Researcher: What surface does the binder cover on this target, the CheA signal transduction histidine kinase from Allochromatium? These are the sequences.

Target, possibly a single domain: MRHLNHDVLDTLRETLGESDFFEVTNTFAQQFERQLQALRQHAECRELPECAHILHSLKGSAGNIGAQTLAEITQTFEQQIRGGDISLESMIEVLSSTINTTIDELRDSGYLGAAP

Starting minibinder: MISERERRAEELRERLFRLFYRVRRGSKEEREEVLAELEELKNAEMDPPASELIRVIENFIEIINEED

This is the structural model for those sequences.
Amino acid sequence: MRHLNHDVLDTLRETLGESDFFEVTNTFAQQFERQLQALRQHAECRELPECAHILHSLKGSAGNIGAQTLAEITQTFEQQIRGGDISLESMIEVLSSTINTTIDELRDSGYLGAAP
Amino acid sequence: MISERERRAEELRERLFRLFYRVRRGSKEEREEVLAELEELKNAEMDPPASELIRVIENFIEIINEED
Repeated sequence: MRHLNHDVLDTLRETLGESDFFEVTNTFAQQFERQLQALRQHAECRELPECAHILHSLKGSAGNIGAQTLAEITQTFEQQIRGGDISLESMIEVLSSTINTTIDELRDSGYLGAAP
Repeated sequence: MISERERRAEELRERLFRLFYRVRRGSKEEREEVLAELEELKNAEMDPPASELIRVIENFIEIINEED
């Protein structure tokens, strides 16, 4: 499964230049982590409207930067919350893994700065 | 020997670079001005790749504004 749309990321890099591009991609990666933390907190309190709001925002941000697998998975969970049949614990486990993999792939592809 | 499409893409890139510079160095008020300019560019019927880039920059501004 391909987690990243490289055409989107490469085009953004060419348009902004490397310094600005890395500032953007690191900002998005940090937001993904903050949104996961917020989602975890609301899920623990069973605050489904707040979870859905975060999922909607995460879907948009992921789609915009080319994190296509993350966008697809967040859309699926947003739909499951609307349907009322969801395991919040399972959702958090899957999203945590997906975000970590997405960030690892961004880093390994050189999209967050110099390759490790 | 660049095509007309390539020339327009270069002009858009230069415009977006200037707008992005203002976002990075500007105040919150200047970021709101840049958002208004980005909406005008988007409404001016840009090519799909151009509107995708505009959405990324708008989202970036939204993120950094929330951090303030």

Modeller: It covers a helical face, with hydrophobic target residues L12, L16, V24 and F28 bordered by polar ones, including D20, E23, R34 and N64. The binder meets it with helices 1 and 3. All structures and outcomes here are computed, not measured, and reflect how a prediction model rates each mutant's interface.

Researcher: Binder R24, in helix 1, forms salt bridges with target D20 and E23. What does R24->F do?

Modeller: It ranks far lower, and the model cannot place the binder reliably. The starting interface may depend on that charge pairing.

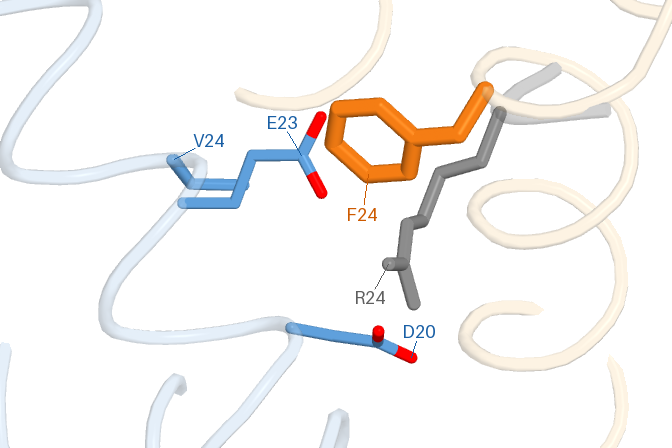
R24->F overlaid on the earlier pose near target D20, E23 and V24, with the old side chain gray, the new one orange and the target blue. Each close-up shows one of several predicted models, with close polar atoms joined by dashes; some don't hold up in repeat predictions, and the text doesn't count them.

Researcher: What about E52->I with R55->G, in helix 3? E52 has no consistent partner, while R55 rests against target N64.

Modeller: The pair is disfavored. I52 reaches target V8 and L12, but G55 only grazes N64. Glycine's lost packing and poor helix propensity may outweigh the added contact.

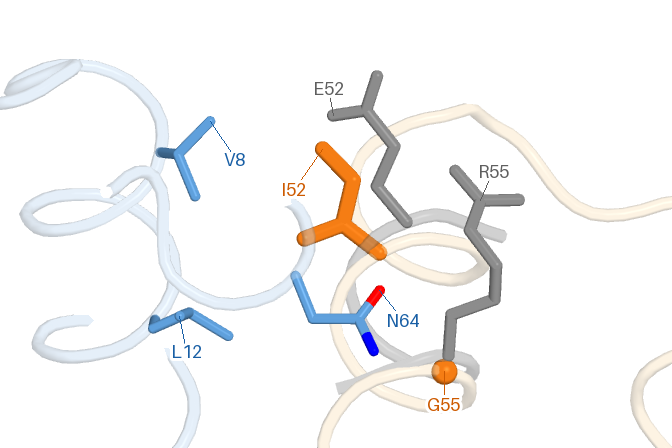
E52->I and R55->G with target V8, L12 and N64.

Researcher: Suppose R24->F comes with F20->L and F60->L. Besides R24's salt bridges, F20 touches target L16, D20 and V24, and F60 touches target E23, V24 and T27.

Modeller: The predicted loss is large, with no dependable pose. R24->F alone does likewise, so this says little about the leucines.

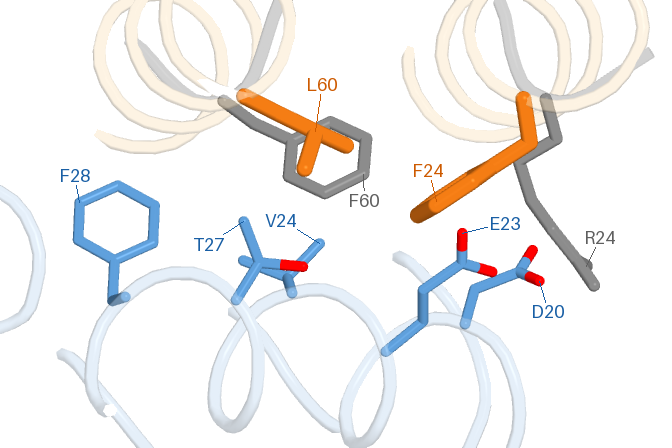
R24->F and F60->L overlaid on the earlier pose, near target D20, E23, V24, T27 and F28.

Researcher: And Y21->H, E52->I and F60->L? Of the old residues, only F60 keeps steady contact, around target V24.

Modeller: That ranks higher and becomes the best design so far. H21 hydrogen-bonds to target D20, I52 lies against target V8, T11 and L12, and L60 retains only T27. The new polar and hydrophobic contacts plausibly help, though no mutation is isolated.

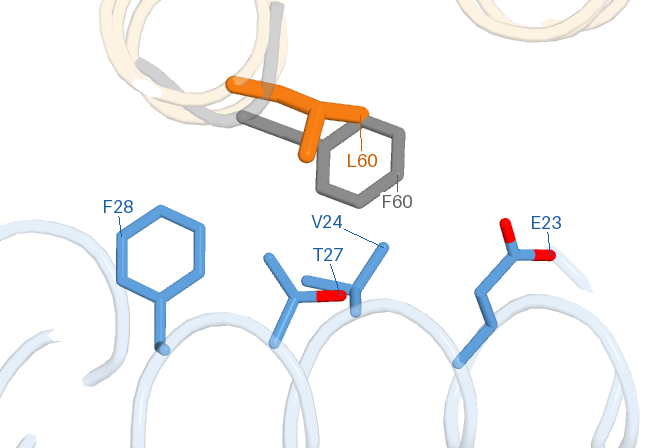
F60->L with target E23, V24, T27 and F28.

Researcher: In this design, R24 pairs only with target E23. How does R24->F fare here?

Modeller: The ranking is essentially unchanged, so arginine stays. F24 still leans on E23. Perhaps the added contacts make the salt bridge dispensable.

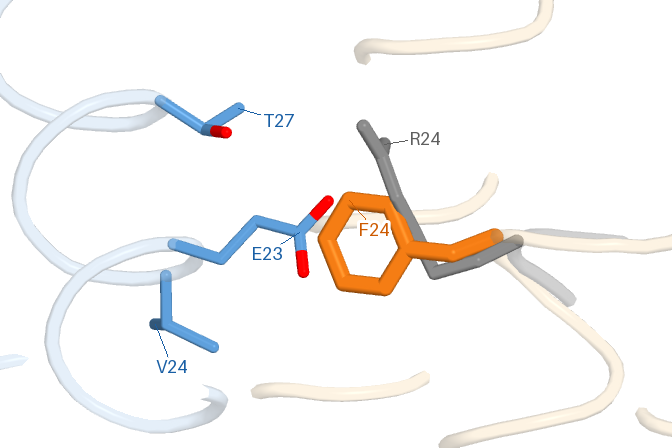
R24->F beside target E23, V24 and T27.

Researcher: Take F17->L, N59->I and L60->F. F17 touches target L16, L60 touches target T27, and N59 packs against target F28 and S61, hydrogen-bonding to S61 and N64.

Modeller: The calculation shows no clear preference, and none is kept. L17 still meets L16, I59 offers packing without hydrogen bonds, and F60 regains target E23 and V24. Gains and losses may cancel.

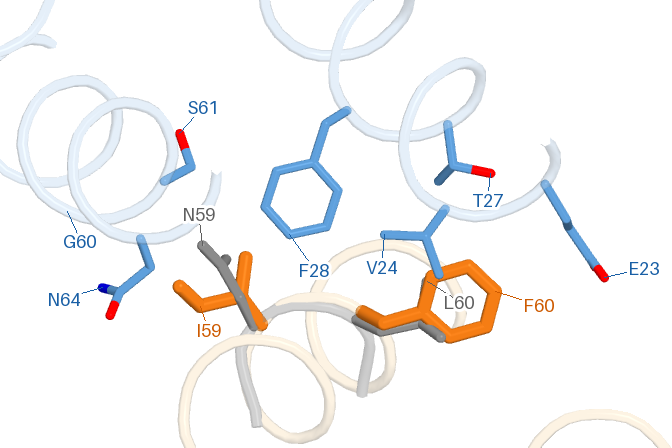
N59->I and L60->F near target V24, T27, F28, S61 and N64.

Researcher: What of F20->L alone, where the ring covers target L16, D20 and V24?

Modeller: The modelled interface deteriorates. L20 hardly reaches L16 and D20, and binder F17 loses L16 too. In these surroundings, leucine seems to underfill the space.

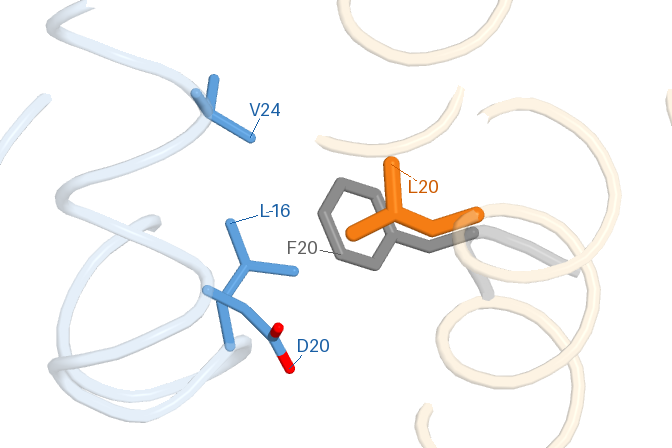
F20->L with target L16, D20 and V24.

Researcher: And F17->I, replacing the helix 1 ring that rests on target L16?

Modeller: A predicted gain makes this the best design so far. I17 merely brushes target T15, so the contacts don't explain it.

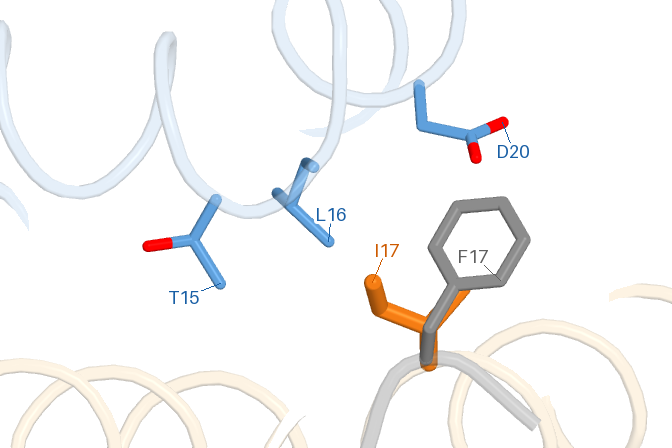
F17->I near target T15, L16 and D20.

Researcher: Binder L53, in helix 3, also sits against target L16. What happens with L53->Y?

Modeller: It is strongly disfavored. Y53 meets target T11, L12 and T15, even hydrogen-bonding to T15, but L16 is no longer its partner, and binder I52 loses T11. The ring is probably too bulky here.

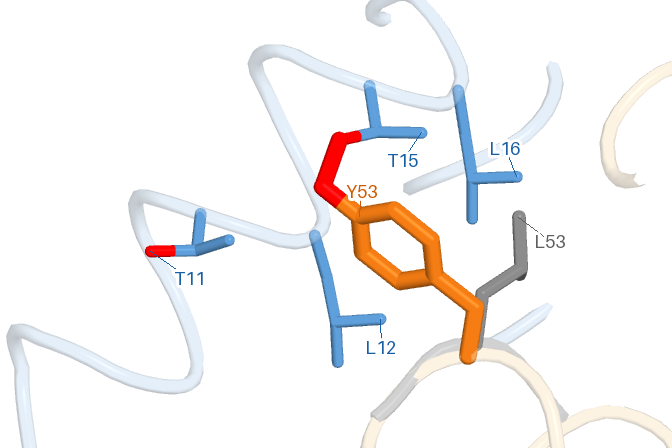
L53->Y among target T11, L12, T15 and L16.

Researcher: Toward the end of helix 3, I64 has no regular contact and E67 forms a salt bridge with target R34. How about I64->F with E67->L?

Modeller: The modelled interface improves, and both join the best design so far. F64 lightly touches target T27, while L67 packs along R34. Arginine's long carbon chain can suit a hydrophobic neighbor, though either mutation could be responsible.

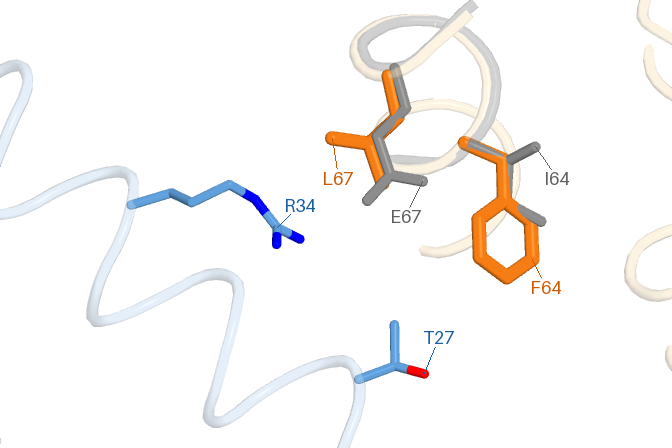
E67->L and I64->F with target T27 and R34.

Researcher: Consider L53->K with I63->V. L53 contacts target L16, and I63 spans target T27, F28 and Q31.

Modeller: This mutant ranks much lower, and its placement is uncertain. Burying a charge near L16 could be costly, as could shortening the side chain against F28.

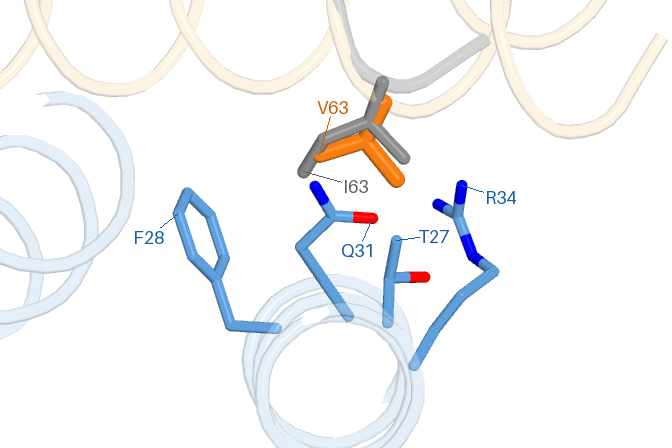
I63->V near target T27, F28, Q31 and R34.

Researcher: Does E62->D matter? That helix 3 glutamate has no lasting target contact.

Modeller: The prediction hardly moves, and E62 stays. Aspartate keeps the charge and likewise finds no partner.

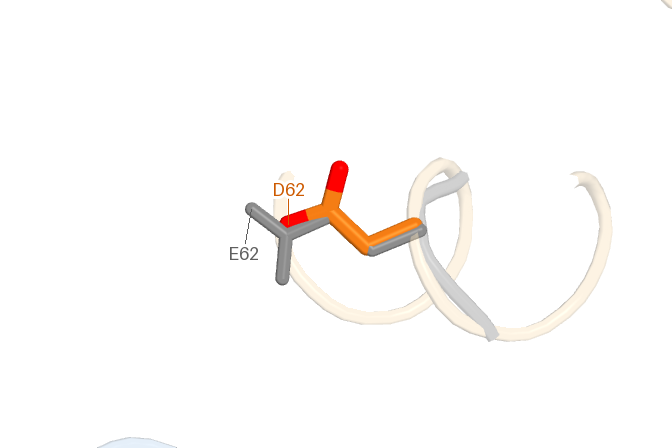
E62->D, with no target residue close enough to draw.

Researcher: R24 now bridges both target D20 and E23 again. What does R24->F give?

Modeller: It ranks about level and isn't adopted. F24 packs against E23, suggesting that this interface can manage without either bridge.

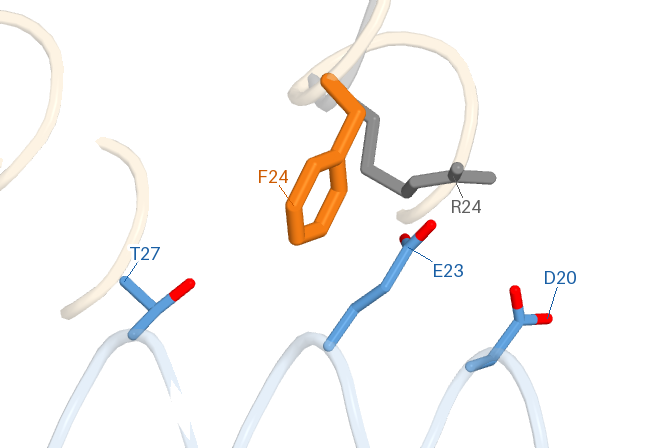
R24->F near target D20, E23 and T27.

Researcher: What about F20->L, P49->A and L53->V together? F20 covers target L16, D20 and V24, P49 touches target T11, and L53 touches L16.

Modeller: The calculation favors them, and all three enter the best design so far. L20 now holds all of F20's partners, V53 meets target T15, and A49 skims T11 and T15. Binder I17 reaches L16, and binder R13 hydrogen-bonds to T15's backbone. Since F20->L alone was disfavored earlier, the smaller side chains may work jointly, letting the helices settle closer.

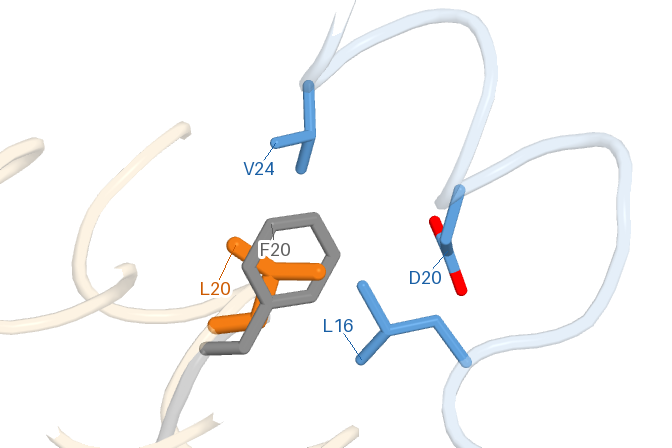
F20->L against target L16, D20 and V24.

Researcher: Then R13->H, L20->Q and V56->F? R13 holds target T15, L20 covers target L16, D20 and V24, and V56 sits on target L12, F28 and N64.

Modeller: That brings a large predicted loss. H13 lacks the backbone hydrogen bond, and Q20 hydrogen-bonds to D20 but leaves V24. F56 spreads across L12, L16, V24 and F28, while binder N59 loses its hydrogen bond to N64 and binder L60 leaves target T27. Crowding or misplaced polarity could be to blame.

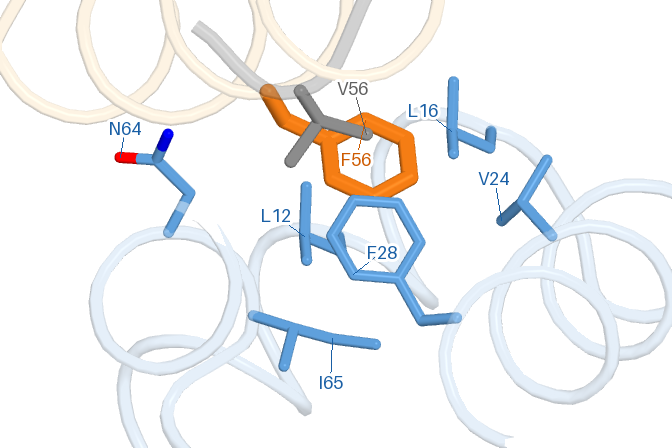
V56->F among target L12, L16, V24, F28, N64 and I65.

Researcher: With R24 still paired to target D20 and E23, how does R24->F compare in this background?

Modeller: There is no appreciable change, so R24 remains. F24 touches target E23 and V24, and binder R25 takes up a salt bridge with E23, possibly compensating.

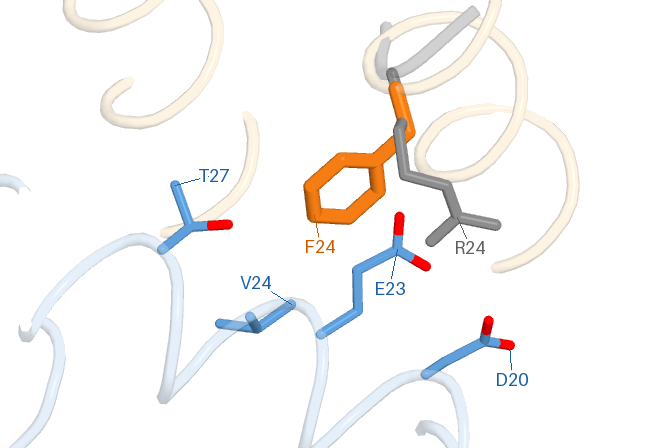
R24->F with target D20, E23, V24 and T27.

Researcher: Which design is best overall?

Modeller: The one carrying F17->I, F20->L, Y21->H, P49->A, E52->I, L53->V, F60->L, I64->F and E67->L. It ranks far higher than the start, with a confidently predicted interface.

Its sequence: MISERERRAEELRERLIRLLHRVRRGSKEEREEVLAELEELKNAEMDPAASIVIRVIENLIEIFNELD

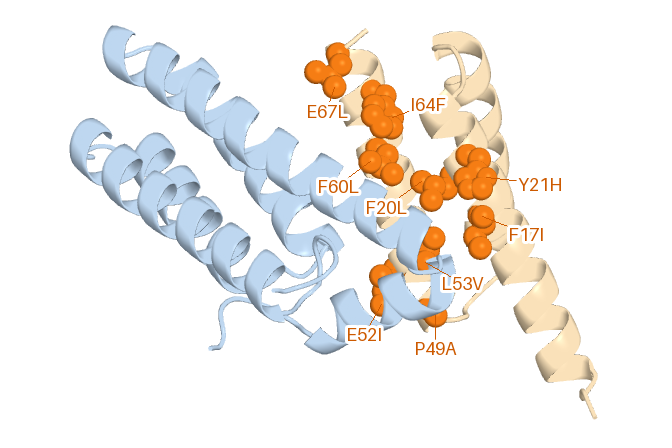
The final complex, target pale blue and binder pale orange, with side chains that differ from the start as orange spheres.

Researcher: So what does this target want from a binder?

Modeller: The predictions favor modest aliphatic side chains at binder positions 17, 20, 52, 53, 56, 60 and 63, covering the target's L12, T15, L16, V24 and F28. They must fit together, as leucine at 20 is favored only alongside other changes. Hydrophobic residues at binder 64 and 67 extend the patch to target T27 and R34.

Around it, the favored design places polar partners: binder R13 to target T15's backbone, H21 and R24 to the acidic D20/E23 edge, N59 to S61 and N64, and E66 to Q31. Binder R24 matters greatly at the start but is replaceable later.

The clearest thing to avoid is tyrosine at binder 53. Lysine there, glycine at 55, glutamine at 20 and phenylalanine at 56 are also suspect, though each appears only in disfavored combinations.